Mutations in a nanobody against PTS lactose/cellobiose transporter subunit IIA

The nanobody covers a mostly helical surface, together with an adjoining loop, on the PTS lactose/cellobiose transporter subunit IIA from Bacillota. This surface mixes polar and charged side chains with aliphatic and aromatic ones. All the complexes described here are computer models, and every binding outcome is a prediction drawn from them, not a measurement.

The target sequence is: MSEKVVQSAMAIILHAGDARVACKEALDAIAESDFVRAEEKLKEAQGKITEAHKVQTDAIQGETRGEESEYSLLFAHAQDTLMTIYSEINIAKQMFKIMKAFNARLAALEK

The starting nanobody, a VHH of 121 residues, is: QVQLQESGGGVVGPGGSLRLACAFSGRTSGIYEKAWFRQTPGEERDFVAAIHSGIGLTSYGDFVEGRFTITRDNAKNTVNLQMNFLKPEDTADYYCAAYDRGSGRIAYNYWGQGTQVTVSS

A model of the two together, with the target as the first chain:
């Protein structure tokens, strides 16, 4: 397994992990009805997952240019990690929309 | 095997637009990522854009600068490249490509035959 593939896999996992941390912070903010902070953290999570995807695509592009590459369980793990965390971010975005709508209705009832 | 067929190339003036399409057929279930590349004679292929087959995340080459948009239509098994504000330097053969995780290599494994885009000055 090439050192370059290993470094790319680790970078993907790092960026995706950072996205997951921001996503969790967004969910915590949603739970506290802090929708300004939640939106900021969702944007941060999206930026980090986009960075992970770019590393993955750059790695595939580099290997295509005639560099030898072999199947890598670590790289496959990194790709699956990216997909899983992106799915979590998408669910969190839907929760944000739902909770904003519910909060507005609850505020109206409390008046 | 996966077969890729490009279409939509042609001749346009500077500032014009073109929409390229890539139709995928055959055994497509292992395709993880789809991409567009371009090539001028005597040069290596340049990366244009990529899209993740399942989740739709996209990446672009630096020279694109927001002028091109890659999209997918999973129902039609196509990937499209909307090209706006075309410049003479965008003149090239455009190739679609696919990365198949099941191939055992980390590389774009399948390539189309190409479609020519010419931006006349």
């Amino acid at each position: 397994m090439s050192e370059k593939v290993v470094q790319s896999a680790m970078a993907i996992i790092l960026h995706a992990g950072d996205a997951r941390v921001a996503c969790k912070e967004a969910l915590d903010a949603i739970a506290e009805s802090d929708f300004v902070r939640a939106e900021e953290k969702l944007k941060e999570a999206q930026g980090k997952i986009t960075e992970a995807h770019k590393v993955q695509t750059d790695a595939i592009q580099g290997e295509t240019r005639g560099e030898e590459s072999e199947y890598s369980l670590l790289f496959a793990h990194a790709q699956d990690t990216l997909m899983t965390i992106y799915s979590e971010i998408n669910i969190a975005k839907q929760m944000f929309k739902i909770m904003k709508a519910f909060n507005a209705r609850l505020a109206a009832l409390e008046k | 095997q996966v077969q890729l067929q490009e279409s939509g190339g042609g001749v346009v003036g500077p500032g014009g637009s073109l929409r390229l399409a890539c139709a995928f057929s055959g055994r497509t279930s292992g395709i993880y990522e789809k991409a567009w590349f371009r090539q001028t004679p005597g040069e290596e292929r340049d990366f244009v854009a990529a899209i993740h087959s399942g989740i739709g995340l996209t990446s672009y080459g630096d020279f694109v600068e927001g002028r091109f948009t890659i999209t997918r239509d999973n129902a039609k098994n196509t990937v499209n490249l909307q090209m706006n504000f075309l410049k003479p330097e965008d003149t090239a053969d455009y190739y679609c490509a696919a990365y198949d995780r099941g191939s055992g290599r980390i590389a774009y494994n399948y390539w189309g035959q190409g479609t020519q885009v010419t931006v006349s000055s």

Numbering runs sequentially along each chain and follows no antibody scheme. In the starting model, CDR1 reaches target H53, Q56, T57, Q79 and M83, while CDR2 lies against target H53, M83 and Y86. CDR3 extends over target I60, F75, Q79 and D80 to the loop, and framework residues meet target T57, Q61 and T64. Each round mutates the current lead, initially the starting design, and is judged against it.

Round 1 makes the mutation I55L in CDR2, where the isoleucine rests against target M83 and Y86. The variant outperforms the starting design in silico and becomes the current lead. Leucine touches the same two residues, so the contacts alone do not explain the gain. Moving the branch point away from the backbone may let the side chain settle more comfortably on this hydrophobic patch.

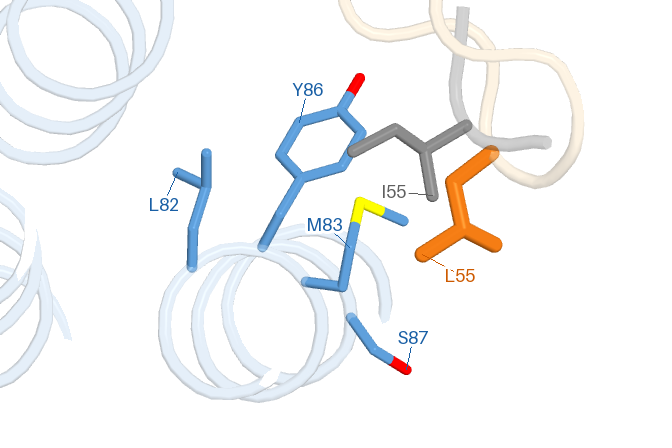
I55L is shown with the old side chain in gray, the new one in orange, and target L82, M83, Y86 and S87 in blue. Here and below, any dashes link polar atoms that lie close in one sampled model; the description keeps to bonds found in a majority of the models.

Round 2 tries L55Y, replacing the leucine that now lies on target M83 and Y86. Computed performance is about the same, and leucine stays. Tyrosine keeps both partners, while framework W111 loses touch with target T64. The patch seems to have room for a ring without rewarding the extra size.

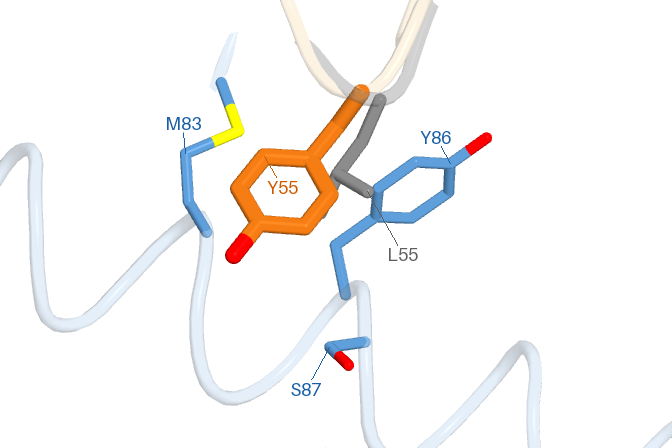
L55Y is shown beside target M83, Y86 and S87.

In round 3, R105K alters a CDR3 arginine that forms a salt bridge with target E63 and a hydrogen bond to the backbone of target S69. The variant is level with the current lead in silico and is not kept. Lysine only grazes target S69 and E70. Elsewhere, binder E44 pairs with target R65, binder F47 reaches target K54, and binder W111 leaves target T64. Either these shifts compensate or the arginine's bonds contribute little.

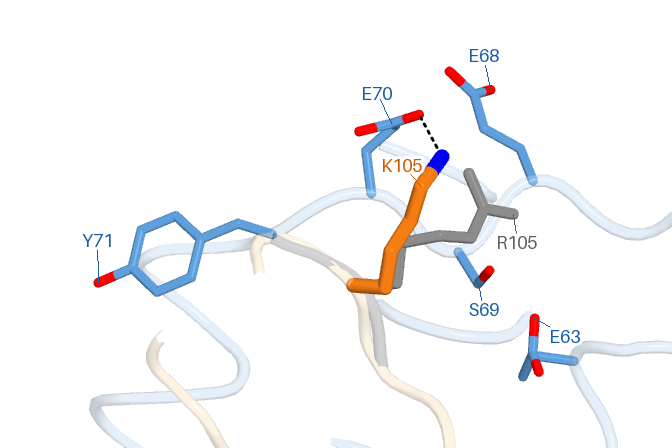
R105K is shown with target E63, E68, S69, E70 and Y71.

Round 4 introduces L57F in CDR2, at a leucine nestled among target I49, H53, L82 and Y86. This design underperforms in silico and is set aside. Phenylalanine retains target H53 and Y86 but loses I49 and L82, suggesting that a broad, rigid ring cannot reach the aliphatic residues as leucine does.

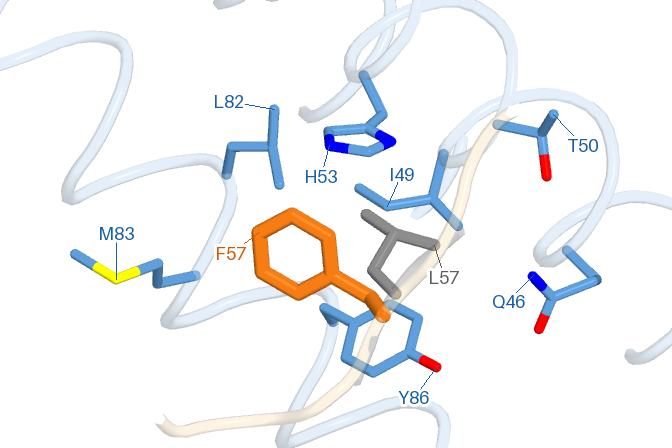
L57F is shown among target residues including I49, H53, L82 and Y86.

With R105T, round 5 returns to the arginine bonded to target E63 and S69. The prediction hardly moves, and the current lead stands. Threonine makes only glancing contact with target S69 and Y71. Since even the positive charge can go without evident cost, the salt bridge is probably dispensable, as solvent-exposed ion pairs often are.

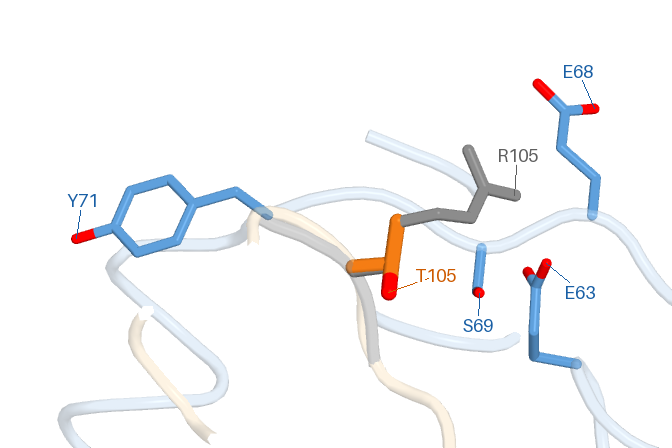
R105T is shown near target E63, E68, S69 and Y71.

Round 6 tests G56V at a CDR2 glycine that just brushes target Y86. In silico the mutant underperforms, so glycine remains. The valine backbone forms a hydrogen bond to target Y86, but binder S59 no longer nestles against target H53. Glycine allows backbone angles that are costly for valine, and the loop may depend on that freedom.

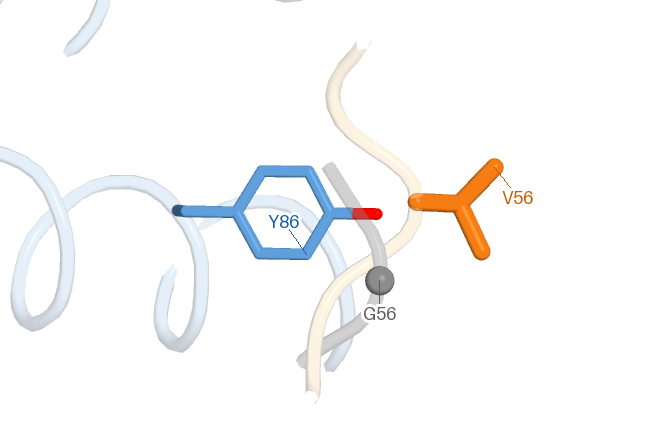
G56V is shown next to target Y86.

The mutation in round 7 is T58Y, at a CDR2 threonine in marginal contact with target T50 and H53. It makes no appreciable difference in silico and is dropped. Tyrosine is just as loosely engaged with both residues, probably because this side chain points away from the interface.

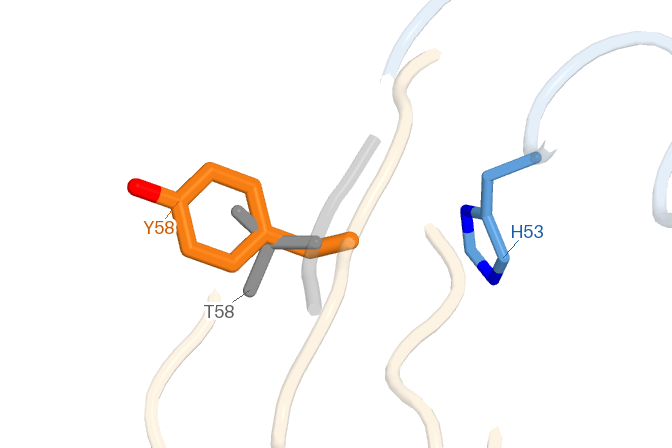
T58Y is shown alongside target H53.

Round 8 applies I106L to a CDR3 isoleucine that sits against target V5, I60, E70 and F75. The two designs perform comparably in silico, and isoleucine is retained. Leucine keeps target V5, I60 and F75 and trades E70 for S69, with which it also forms a backbone hydrogen bond. Either isomer apparently covers the hydrophobic cluster adequately.

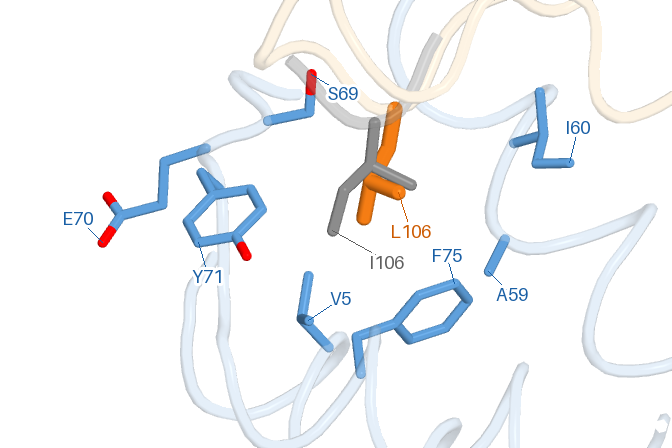
I106L is shown with target residues including V5, I60, S69, E70 and F75.

In round 9, I106M replaces the same isoleucine, with its contacts to target V5, I60, E70 and F75. The result matches the current lead in silico, which therefore stays. Methionine holds only target V5 and F75. These two are shared by isoleucine, leucine and methionine alike, so covering them with a nonpolar side chain may be sufficient.

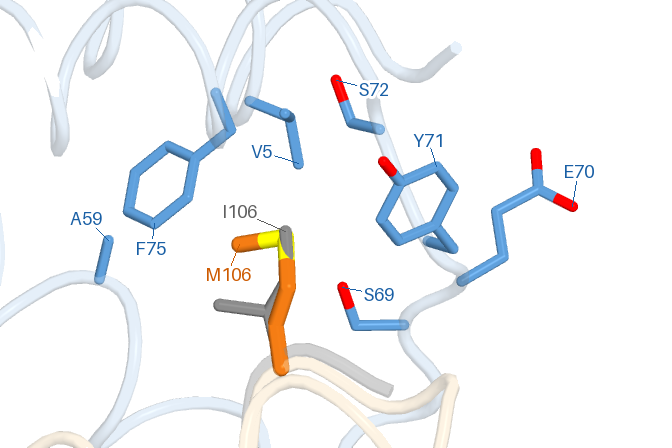
I106M is shown with target residues including V5, E70 and F75.

Round 10 brings R101L to CDR3, where the arginine forms a hydrogen bond to target Q79 and a salt bridge with target D80. The mutant underperforms the current lead in silico and is discarded. Leucine scarcely reaches target Q79. Binder Y32 gains a hydrogen bond to target Q56, but binder I106, A107 and W111 lose their respective contacts with target V5, E63 and T64. The arginine's polar bonds plausibly help hold CDR3 in place.

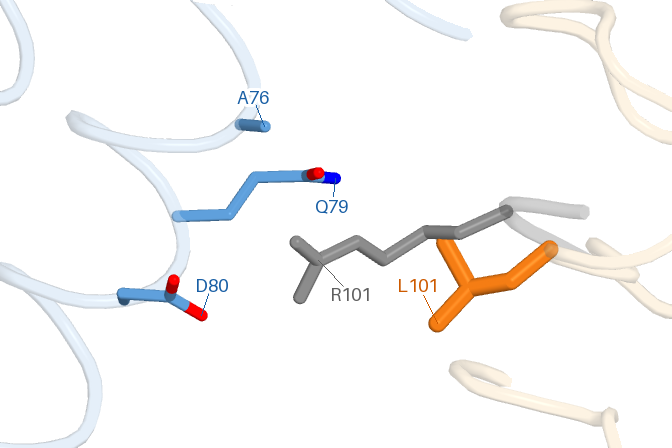
R101L is shown facing target A76, Q79 and D80.

Round 11 examines L57V, again at the leucine surrounded by target I49, H53, L82 and Y86. The computed comparison has valine underperforming, and leucine is kept. The shorter side chain loses target L82, and binder S59 ceases to lie against target H53. Both phenylalanine and valine give up target L82, so reach and shape seem to matter here beyond hydrophobicity.

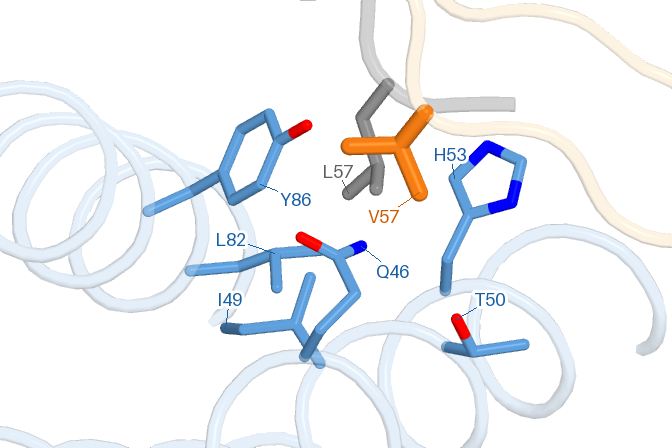
L57V is shown among target residues including I49, H53, L82 and Y86.

Round 12 makes S59N in CDR2, where serine touches target H53 and forms a hydrogen bond with it. The new design outperforms the current lead in silico and takes its place, carrying I55L/S59N. Asparagine preserves the interactions with target H53, adds a hydrogen bond to target T57 and leans against target K54. A salt bridge also appears between binder E44 and target R65. The likely advantage is the longer amide, which can both donate and accept hydrogen bonds across this polar helical face.

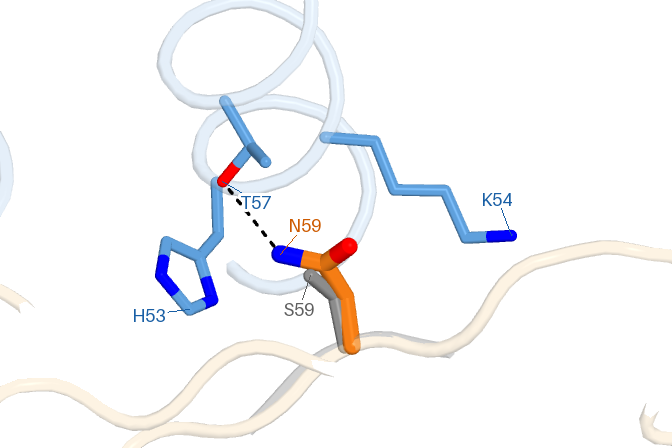
S59N is shown against target H53, K54 and T57.

In round 13, R101E reverses the charge of the arginine bonded to target Q79 and D80. It underperforms in silico and is not adopted. Glutamate merely skims target Y71 and Q79. Binder Y108 picks up target Q61, while the bridge from binder E44 to target R65 disappears. Repulsion from target D80 may contribute, but the loss of the arginine's bonds is the explanation that also fits leucine.

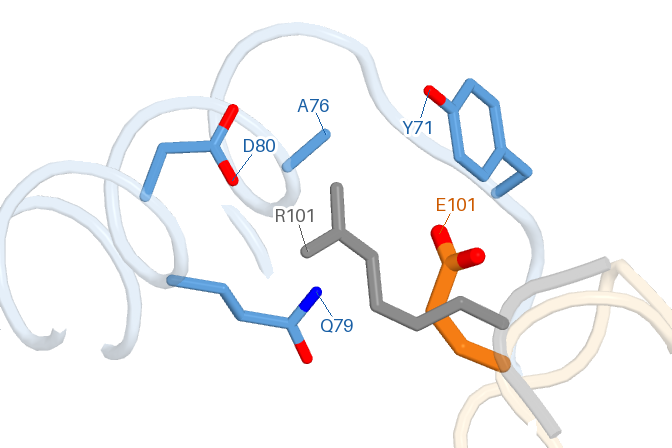
R101E is shown with target Y71, A76, Q79 and D80.

Round 14 turns to Y99L in CDR3, where tyrosine lies against target I60 and forms a hydrogen bond to target Q79. This variant underperforms by a wide margin in silico, and tyrosine stays. The model cannot place the nanobody reliably, so no new contacts can be assigned. Leucine is hydrophobic but lacks the ring and hydroxyl that presumably let tyrosine engage both partners at once.

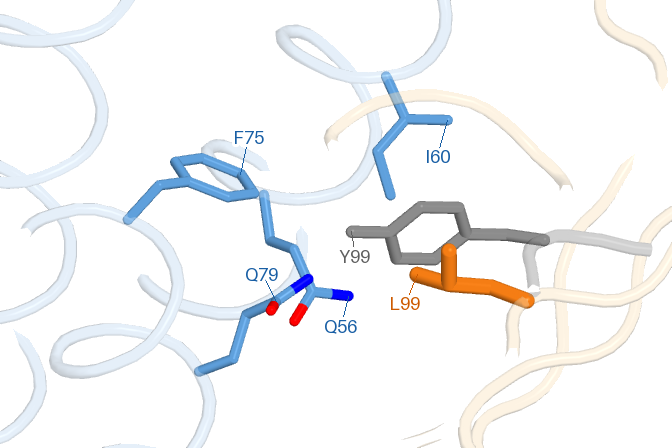
Y99L is shown with target Q56, I60, F75 and Q79.

Round 15 introduces H52N at a CDR2 histidine in contact with target M83. In silico it outperforms the current lead, and the design with H52N/I55L/S59N is carried forward. Asparagine still touches target M83, and the new contacts arise elsewhere: binder L55 reaches target S87 and binder Y108 reaches target Q61. The smaller residue may let its neighbours sit closer, although the contacts at this position give no direct explanation.

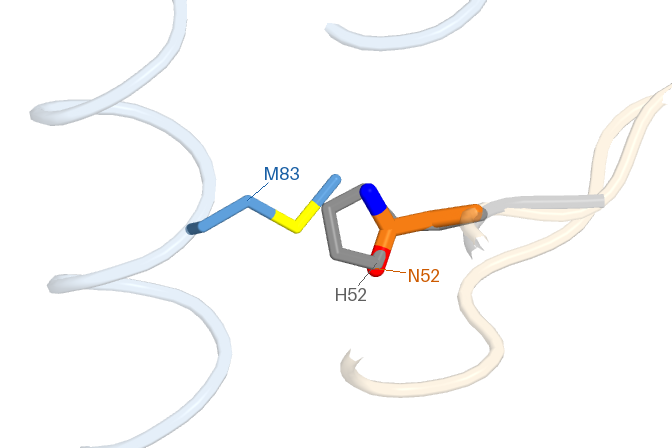
H52N is shown beside target M83.

Round 16 tests Y99N on the tyrosine that spans target I60 and Q79. The mutant underperforms heavily in silico, leaving the current lead unchanged. As with leucine, no dependable binding arrangement emerges. Neither a smaller nonpolar residue nor a smaller polar one substitutes, which suggests a need for tyrosine's length, ring and polar tip, though these rounds cannot separate the three.

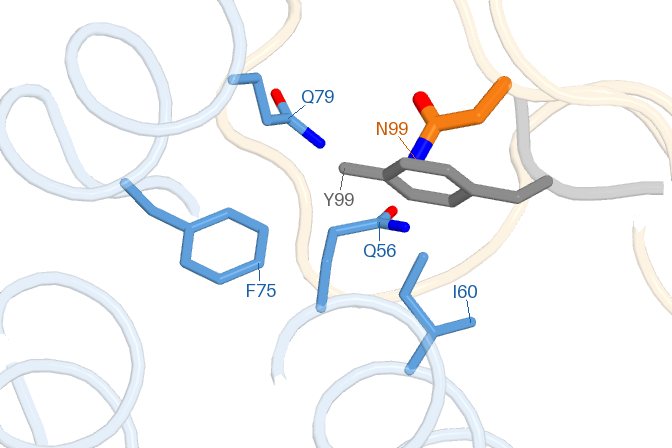
Y99N is shown with target Q56, I60, F75 and Q79.

In round 17, N59V replaces the asparagine that forms hydrogen bonds to target H53 and T57 and lies against H53 and K54. Valine underperforms markedly in silico and is rejected. It touches all three residues but makes neither hydrogen bond, and the salt bridge from framework D62 to target K54 is lost. The preference for asparagine over both serine and valine is consistent with a site that rewards hydrogen bonding more than simple contact.

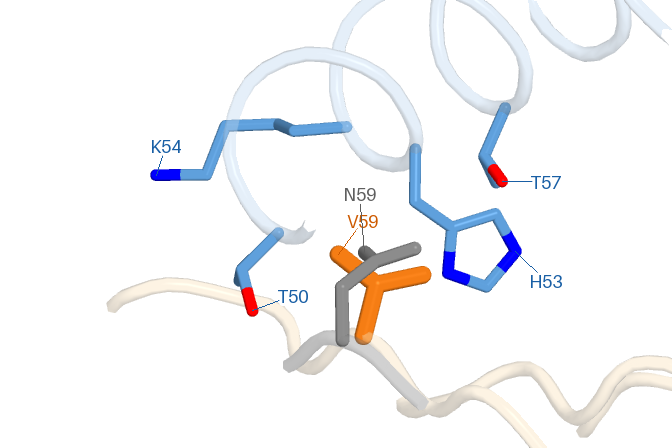
N59V is shown against target T50, H53, K54 and T57.

Round 18 repeats R105K, this time in a design whose arginine only grazes target S69. Performance in silico is essentially unchanged, and arginine remains. Lysine makes the same faint contact, supporting the inference that this position is peripheral.

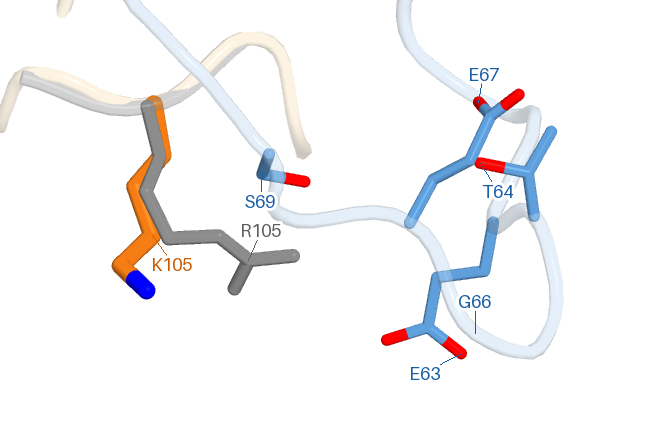
R105K is shown near target E63, T64, G66, E67 and S69.

Round 19 revisits G56V, with the glycine still at the fringe of target Y86. The variant underperforms in silico and is not retained. The backbone hydrogen bond to target Y86 reappears and binder Y32 bonds to target Q56, but binder L57 loses target I49 and M83. In both backgrounds valine disturbs a nearby CDR2 contact, which points to an effect on the shape of the loop.

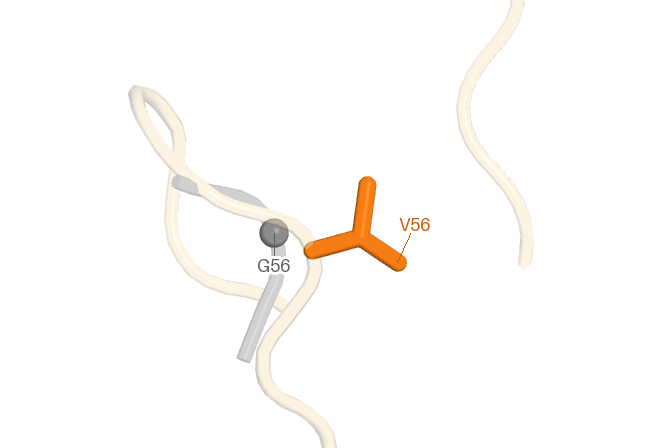
G56V is shown alone, with no target residue close enough to be drawn.

The best design overall carries H52N/I55L/S59N, all in CDR2. It far outperforms the starting nanobody in silico, although its predicted interface is only moderately confident.

Its sequence is: QVQLQESGGGVVGPGGSLRLACAFSGRTSGIYEKAWFRQTPGEERDFVAAINSGLGLTNYGDFVEGRFTITRDNAKNTVNLQMNFLKPEDTADYYCAAYDRGSGRIAYNYWGQGTQVTVSS

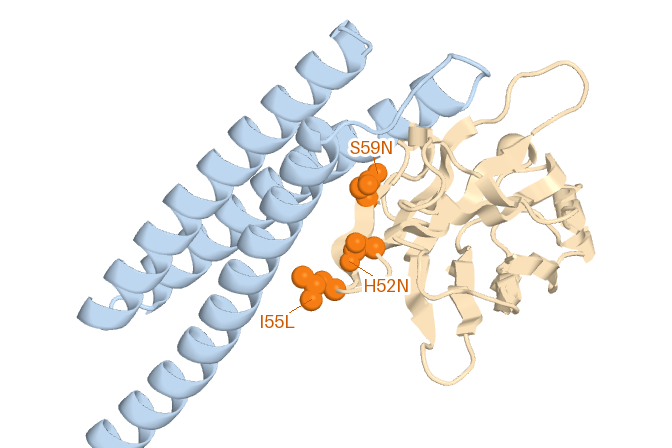
The final complex is shown with the target in pale blue, the binder in pale orange, and the side chains that differ from the start as orange spheres.

On this target, the predictions favor a binder that matches polar and hydrophobic patches separately. In CDR3, they favor tyrosine at 99 to span target I60 and Q79, and arginine at 101 to engage target Q79 and D80. Binder position 106 accepts isoleucine, leucine or methionine against target V5 and F75. In CDR2, they favor an amide at 59 for target H53 and T57, leucine at 57 among target I49, H53, L82, M83 and Y86, and asparagine over histidine at 52. At binder position 55, leucine is preferred to isoleucine over target M83 and Y86, and tyrosine does about as well as leucine.

Binder positions 58 and 105 tolerate the replacements tried. Binder E33, F37, F47 and Y108 also contact the target in the final model, but their importance is untested. The changes predicted to be most damaging are shrinking binder Y99 and putting a nonpolar valine at 59. The predictions also argue against removing the positive charge at binder position 101, enlarging or shortening L57, and replacing G56 with valine, even though that mutation adds a hydrogen bond.